# Fitting a nanobody to a nuclear transport factor 2 family protein

A tryptophan on a loop, beside strands rich in charged side chains, marked the site on this target, a nuclear transport factor 2 family protein from Pseudoalteromonas xiamenensis. Every structure and outcome here reflects a computed view of the interface, with nothing measured at the bench.

Target sequence: MDNRVAKFVENYNKLSKHELDRLNDMYHWNVRFQDPIHDIEGLDALRGYFSSLYQNLVHINFVVEHYFELEEFVFLYWTMNFRHQKLNGCKDILVSGHSHLVFEGEKVSYHRDYLDLGEMLYEHIPALGWVVKAIKKKASQ

Starting nanobody: QVQLVESGGALVQPGGSLRLSCAASGFIFSREGMRWYRQAPGKEREWVAGMFRDGSKASYEDSVKGRFTISRDDARNTVYLQMNSLKPEDTAVYYCNVFYDGRYWGQGTQVTVSS

Here is the predicted structure of the unmutated complex.
Amino acid sequence: MDNRVAKFVENYNKLSKHELDRLNDMYHWNVRFQDPIHDIEGLDALRGYFSSLYQNLVHINFVVEHYFELEEFVFLYWTMNFRHQKLNGCKDILVSGHSHLVFEGEKVSYHRDYLDLGEMLYEHIPALGWVVKAIKKKASQ
Amino acid sequence: QVQLVESGGALVQPGGSLRLSCAASGFIFSREGMRWYRQAPGKEREWVAGMFRDGSKASYEDSVKGRFTISRDDARNTVYLQMNSLKPEDTAVYYCNVFYDGRYWGQGTQVTVSS
């Protein structure tokens, strides 16, 4: 299938600390990349970020549950499964989130991830994780 | 309310020069990177130049490197595109953009390069 969204997701799931050259196929050099704690301009900076991120990452995989595409705009809804050497005793962590992408031709020039930082980070820190989970449980009642 | 108003487009001869301006309002200009895009008839909008929010790095699409210069004046909330050695291939409507998420586009300014 020659769908640019499918190609992007395939390349994203093939990223690793040894396969970061794939970013050149996914993103324009001028990309703006955001998540809840990062705001990155340019592919060079993005490569540095992914290089740092993937140093302690044992594995990561995204499953796209569904998506919407309207012209250059793509909205992906996904579940991320990853394992990090320093989090959750190196056990699997599942996080749901979504991405706002803007394509310019076959490459992405804007990428913003929306996700729960508690699910990704804070809940997996000893003591603090217990507090975060207790607060979330109480707020949902 | 975010506004982006492009100006300075004109008809020029090949080899000529133009300076485009983009007046911005409705956001903290000094905290945002700015990009110039262009769209030729029948073609998709393409990125031309960008200046990162700290003003430390300007970058250009290969076909305009050495000919175009992006600059910004934070005191006037304005980004500029100085275009030298213009070619017929540079004919397009030029747009500035902020945030890059597709939300805010102005009307653009027409640049026509013809002999």

Numbering is sequential along each chain, with no antibody scheme applied. At the start, binder W47 and S59 lay against that tryptophan, target W29, while binder F52 covered target E41 and G42. Binder E32, R53 and K57 formed salt bridges with target R32, D39 and D44, respectively.

## Trial 1

The bottom line on R53F, F99L and Y100L was poorer predicted binding. In CDR2, R53 had held target D39 and the E41 backbone, and in CDR3, F99 had made a backbone hydrogen bond to target R32. The variant could not be placed reliably. Losing the arginine's salt bridge was a plausible cause, though no edit was isolated.

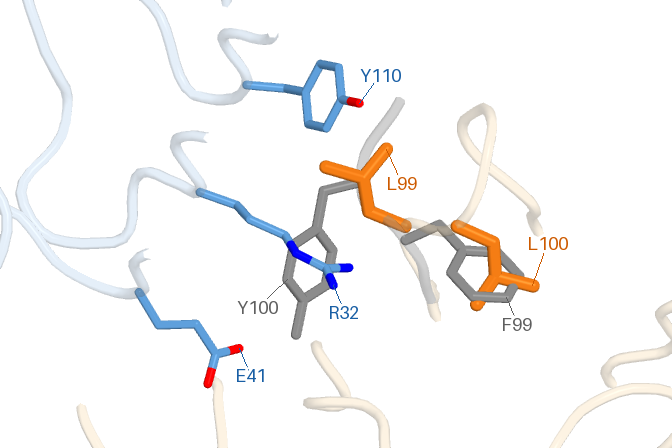
F99L and Y100L overlaid on the earlier pose near target R32, E41 and Y110, with old side chains gray, new ones orange and target residues blue. Here and below, any dashes link polar atoms that lie close in one sampled model; the discussion ignores those that don't recur across predictions.

## Trial 2

The sequence containing R53L and S56D was predicted to bind more loosely. Binder S56 had lacked a steady partner, and the variant found no convincing pose. Leucine cannot pair with target D39, so suspicion again fell on losing R53, although the added acid may have contributed.

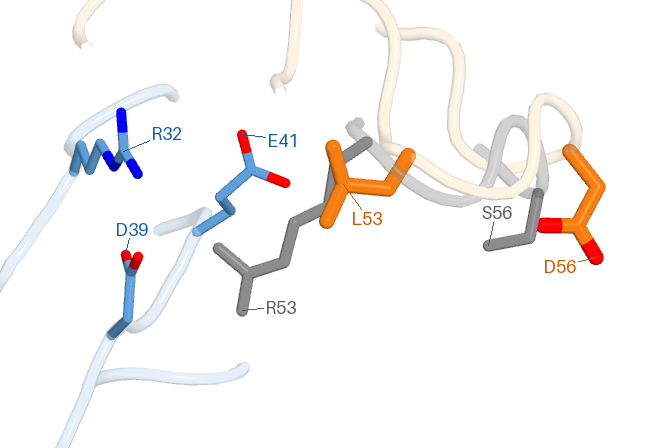
R53L and S56D overlaid on the earlier pose, with target R32, D39 and E41.

## Trial 3

With F99L alone, expected affinity increased, and this became the current lead. The contacts did not explain why: L99 had no steady partner, the backbone bond to target R32 disappeared, and binder R35 stopped packing against target N30. The loss in trial 1 therefore probably came from its other edits.

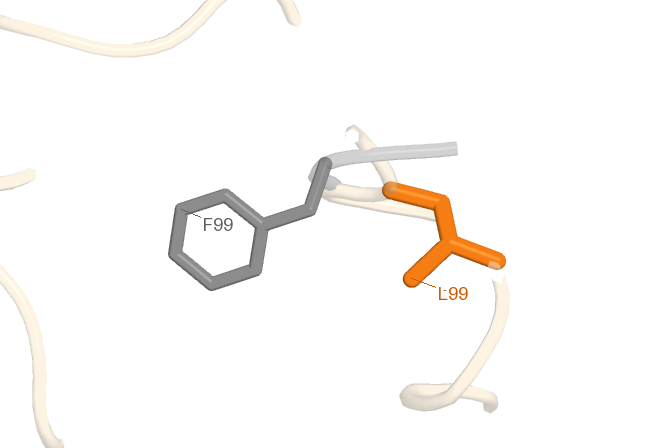
F99L, with the old binder overlaid on the new pose.

## Trial 4

G33L greatly weakened modelled binding. This CDR1 glycine had only grazed target E41, and with leucine no dependable pose emerged. The position may lack room for a side chain or need glycine's backbone freedom.

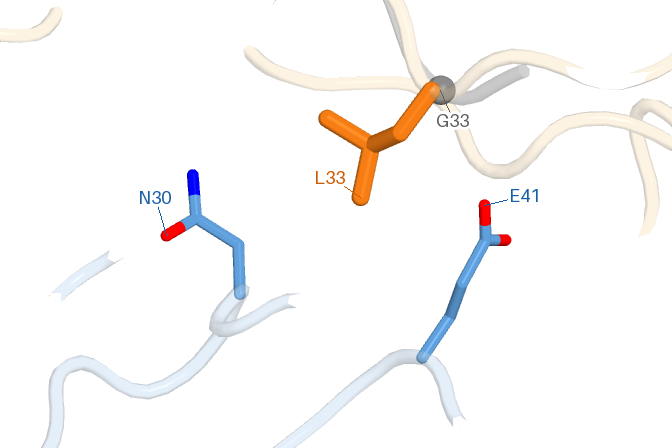
G33L beside target N30 and E41.

## Trial 5

The verdict on S59E, D101G and G102F was much better predicted binding, and all three were carried forward. In CDR3, F102 packed against target F73, F75 and H100, where glycine had hardly reached the surface. Position 101 traded packing on target Y110 for a backbone hydrogen bond to H100, while E59 stayed on target W29. Binder L99 also reached target V102, and binder R31 gained a backbone bond to target R32. The aromatic packing was an attractive explanation, but the edits came together.

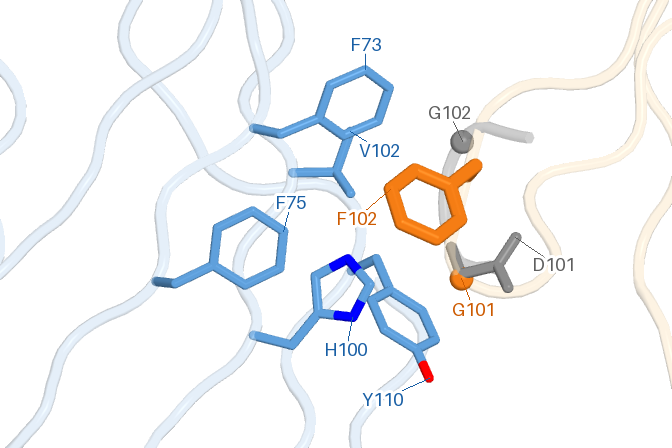
D101G and G102F among target F73, F75, H100, V102 and Y110.

## Trial 6

The variant carrying F52Q, E59S and F102G was computed to bind far more loosely. Q52 kept target W29 and E41 but lost N30 and G42, and G102 gave up the aromatic packing. S59 still met target W29. Stripping two rings from the interface probably outweighed a new salt bridge between binder R35 and target E104.

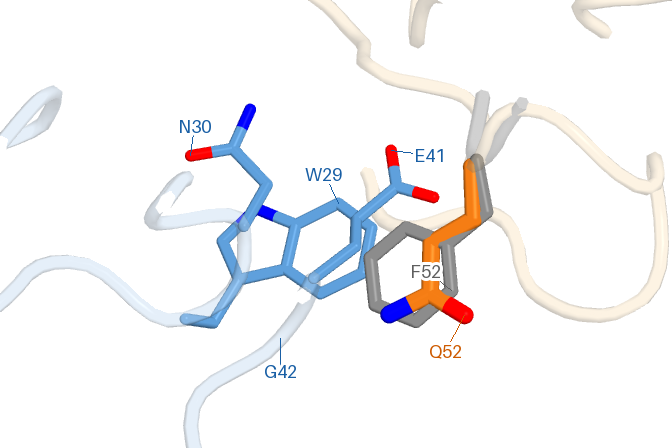
F52Q with target W29, N30, E41 and G42.

## Trial 7

With E59M, predicted affinity decreased. Both side chains rested on target W29, so the contacts offered no explanation, but a greasier neighbour for the tryptophan was evidently no advantage here.

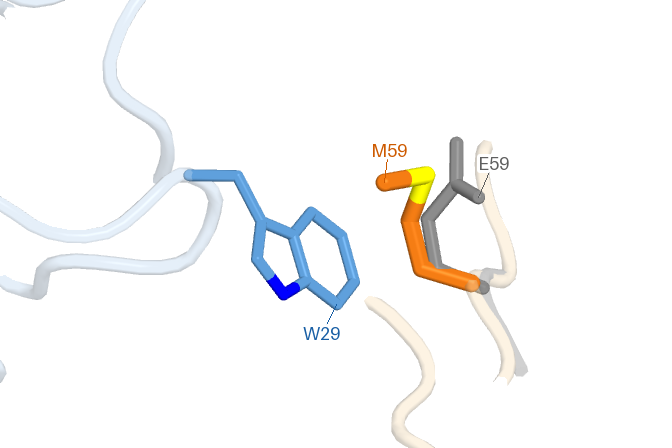
E59M beside target W29.

## Trial 8

F52R, A58K and G101D together sharply weakened modelled binding. No reliable pose remained. The edits removed the ring covering target W29, N30, E41 and G42, added positive charge to CDR2, and replaced the glycine bonded to target H100; any of these could have mattered.

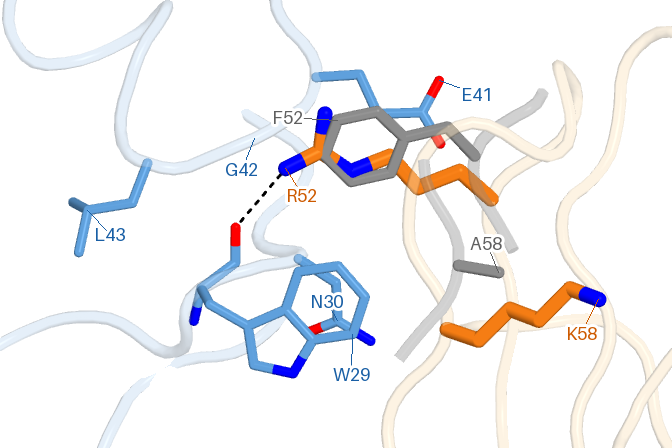
F52R and A58K near target W29, N30, E41, G42 and L43.

## Trial 9

The bottom line on A58T was essentially unchanged predicted binding, so the current lead stood. Alanine and threonine both merely brushed target W29, suggesting that this CDR2 position was peripheral.

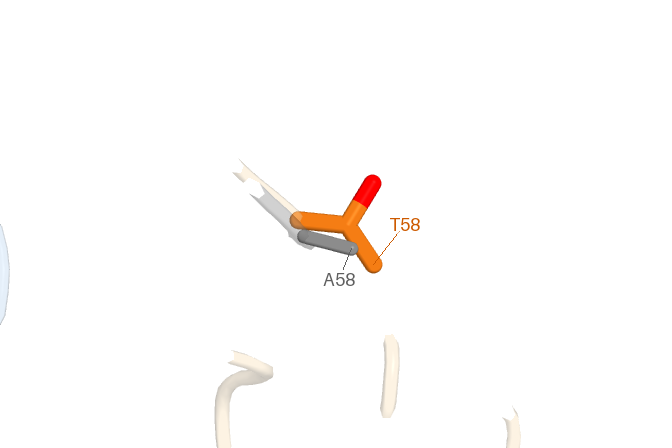
A58T, with no target residue near enough to draw.

## Trial 10

The sequence containing Y100I and R103M was predicted to bind more tightly and became the current lead. Neither residue at 100 had a steady target contact. Binder R103 had formed salt bridges with target E72 and E104 and bonded to the target F103 backbone; M103 simply packed against E104. Binder R35 now paired with E104, which may have compensated, though neither edit could be credited alone.

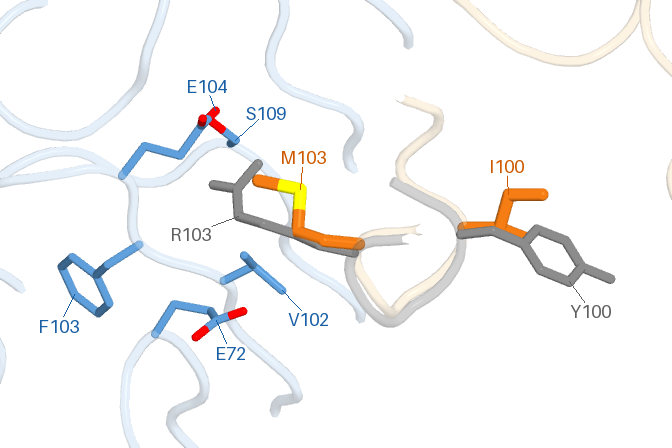
R103M and Y100I with target E72, V102, F103, E104 and S109.

## Trial 11

With E32Y and L99Y, expected affinity fell steeply. Binder E32 had paired with target R32, and L99 had by now settled against target V102, S109 and Y110. The variant had no trustworthy pose, perhaps through lost charge pairing, crowding at 99, or both.

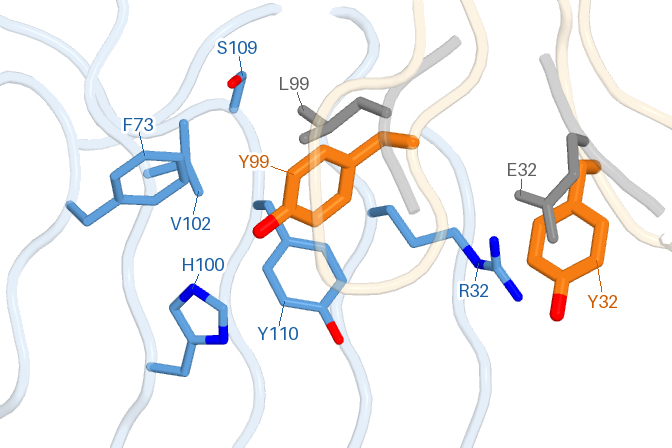
L99Y and E32Y with target R32, V102, S109 and Y110.

## Trial 12

R35F with A58S greatly weakened computed binding. In CDR1, F35 leaned on target N30 but could not replace the salt bridge to target E104. Since S58 remained marginal, the lost bridge was the likelier cause.

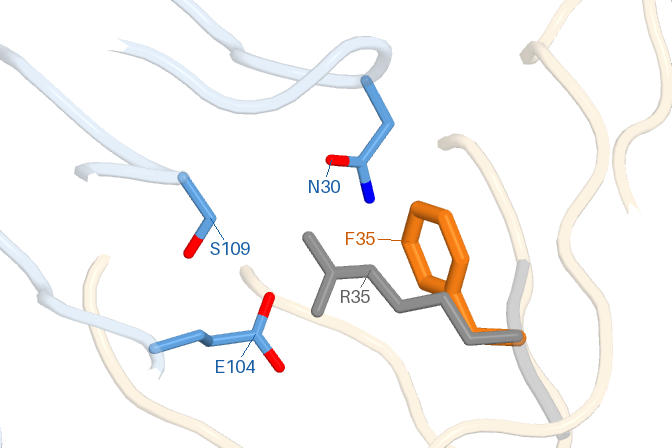
R35F near target N30, E104 and S109.

## Trial 13

The verdict on G50F was far poorer predicted binding. Where the CDR2 glycine had skimmed target W29, the ring packed against W29, N30 and E41. However, binder F52 lost target N30, and binder R53 lost a salt bridge to target E41. The added bulk seemed to unsettle well-placed neighbours.

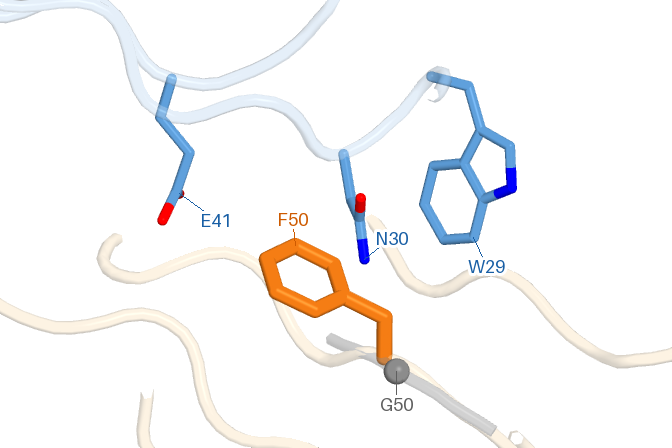
G50F with target W29, N30 and E41.

## Trial 14

The variant carrying R35S, E59W and M103F was modelled as binding much more loosely. F103 spread over target E72, V102 and E104, and W59 stayed on target W29, but binder K57 left that tryptophan. S35 lost the bridge to target E104, a likely cost shared with trial 12.

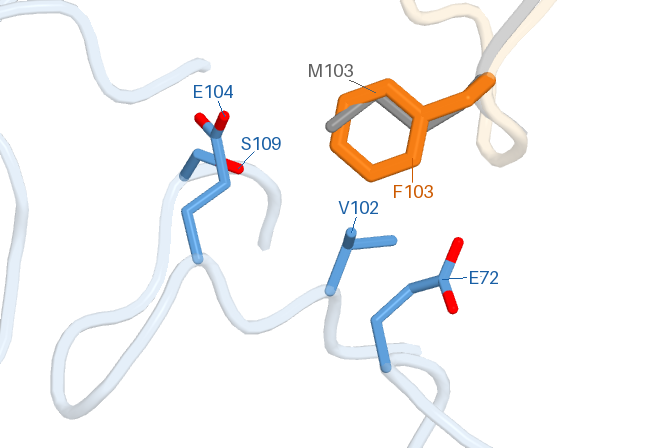
M103F with target E72, V102, E104 and S109.

## Trial 15

With G50Y, predicted affinity dropped sharply. Tyrosine lay against target W29 and N30 and hydrogen-bonded to E41, yet binder F52 lost N30 and binder K57 lost W29. As with phenylalanine, the new contacts apparently came at the expense of better ones.

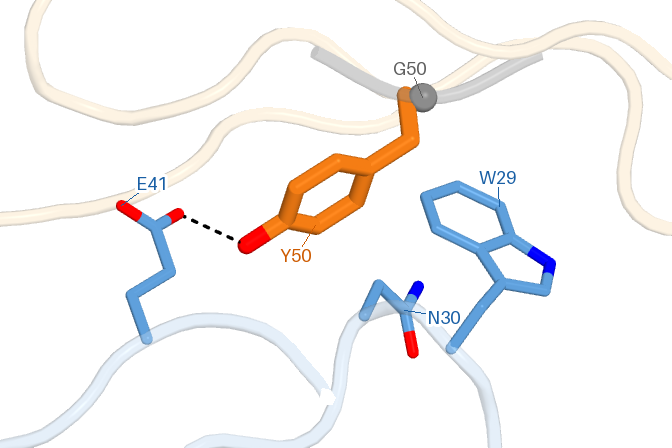
G50Y with target W29, N30 and E41.

## Trial 16

A58E and E59D left computed binding about the same and were not kept. E58 scarcely reached target W29, while D59 preserved the packing there. A shorter acid at 59 seemed acceptable, at least in this pairing.

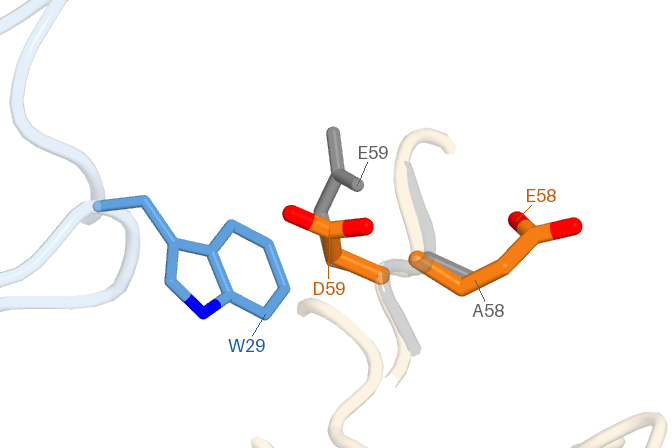
E59D and A58E beside target W29.

## Trial 17

The bottom line on L99F was much poorer predicted binding. Leucine had fitted against target V102, S109 and Y110, and restoring phenylalanine left no credible pose. With trials 3 and 11, this suggested that a ring suited the spot badly, especially in the remodelled CDR3.

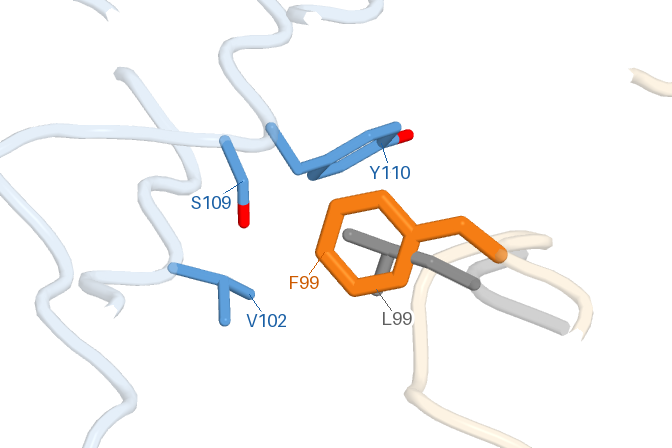
L99F with target V102, S109 and Y110.

## Trial 18

The sequence containing A58R and G101P was expected to bind more loosely. P101 packed against target H100 and Y110 but lost the backbone hydrogen bond to H100, while R58 stayed peripheral. Proline, which lacks an amide hydrogen and stiffens the chain, was the likelier culprit.

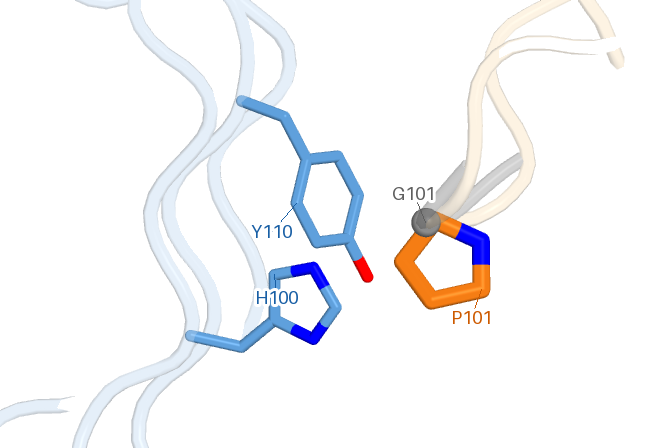
G101P with target H100 and Y110.

## What this target wants

The best design came from trial 10. It carried S59E, F99L, Y100I, D101G, G102F and R103M, and was predicted to bind far better than the start, with a confidently modelled interface.

Final nanobody: QVQLVESGGALVQPGGSLRLSCAASGFIFSREGMRWYRQAPGKEREWVAGMFRDGSKAEYEDSVKGRFTISRDDARNTVYLQMNSLKPEDTAVYYCNVLIGFMYWGQGTQVTVSS

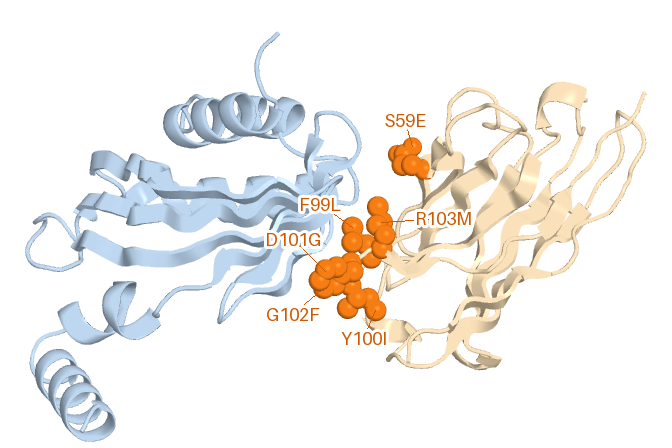
The final complex, with the target pale blue, the binder pale orange and side chains changed from the start as orange spheres.

Around target W29 and the stretch from D39 to D44, the predictions favored aromatic binder residues at 47 and 52, basic R53 and K57 facing the target's acids, and an acid at 59. Binder E32 paired with target R32, while binder R35 and Y37 held target E104. Of these, W47, Y37 and K57 were never varied, so their case rested on contacts alone.

In CDR3, the predictions favored leucine at 99 against target V102, S109 and Y110. Glycine at 101 bonding to target H100, phenylalanine at 102 against target F73 and H100, and methionine at 103 on target E104 completed the surface, though these were tested only in combinations. Binder position 58 appeared tolerant.

The predictions argued against bulk at binder glycines 33 and 50, rings at 99 and methionine at 59. On evidence from combined edits, they also disfavored removing the charges at 32, 35 and 53 or the rings at 52 and 102.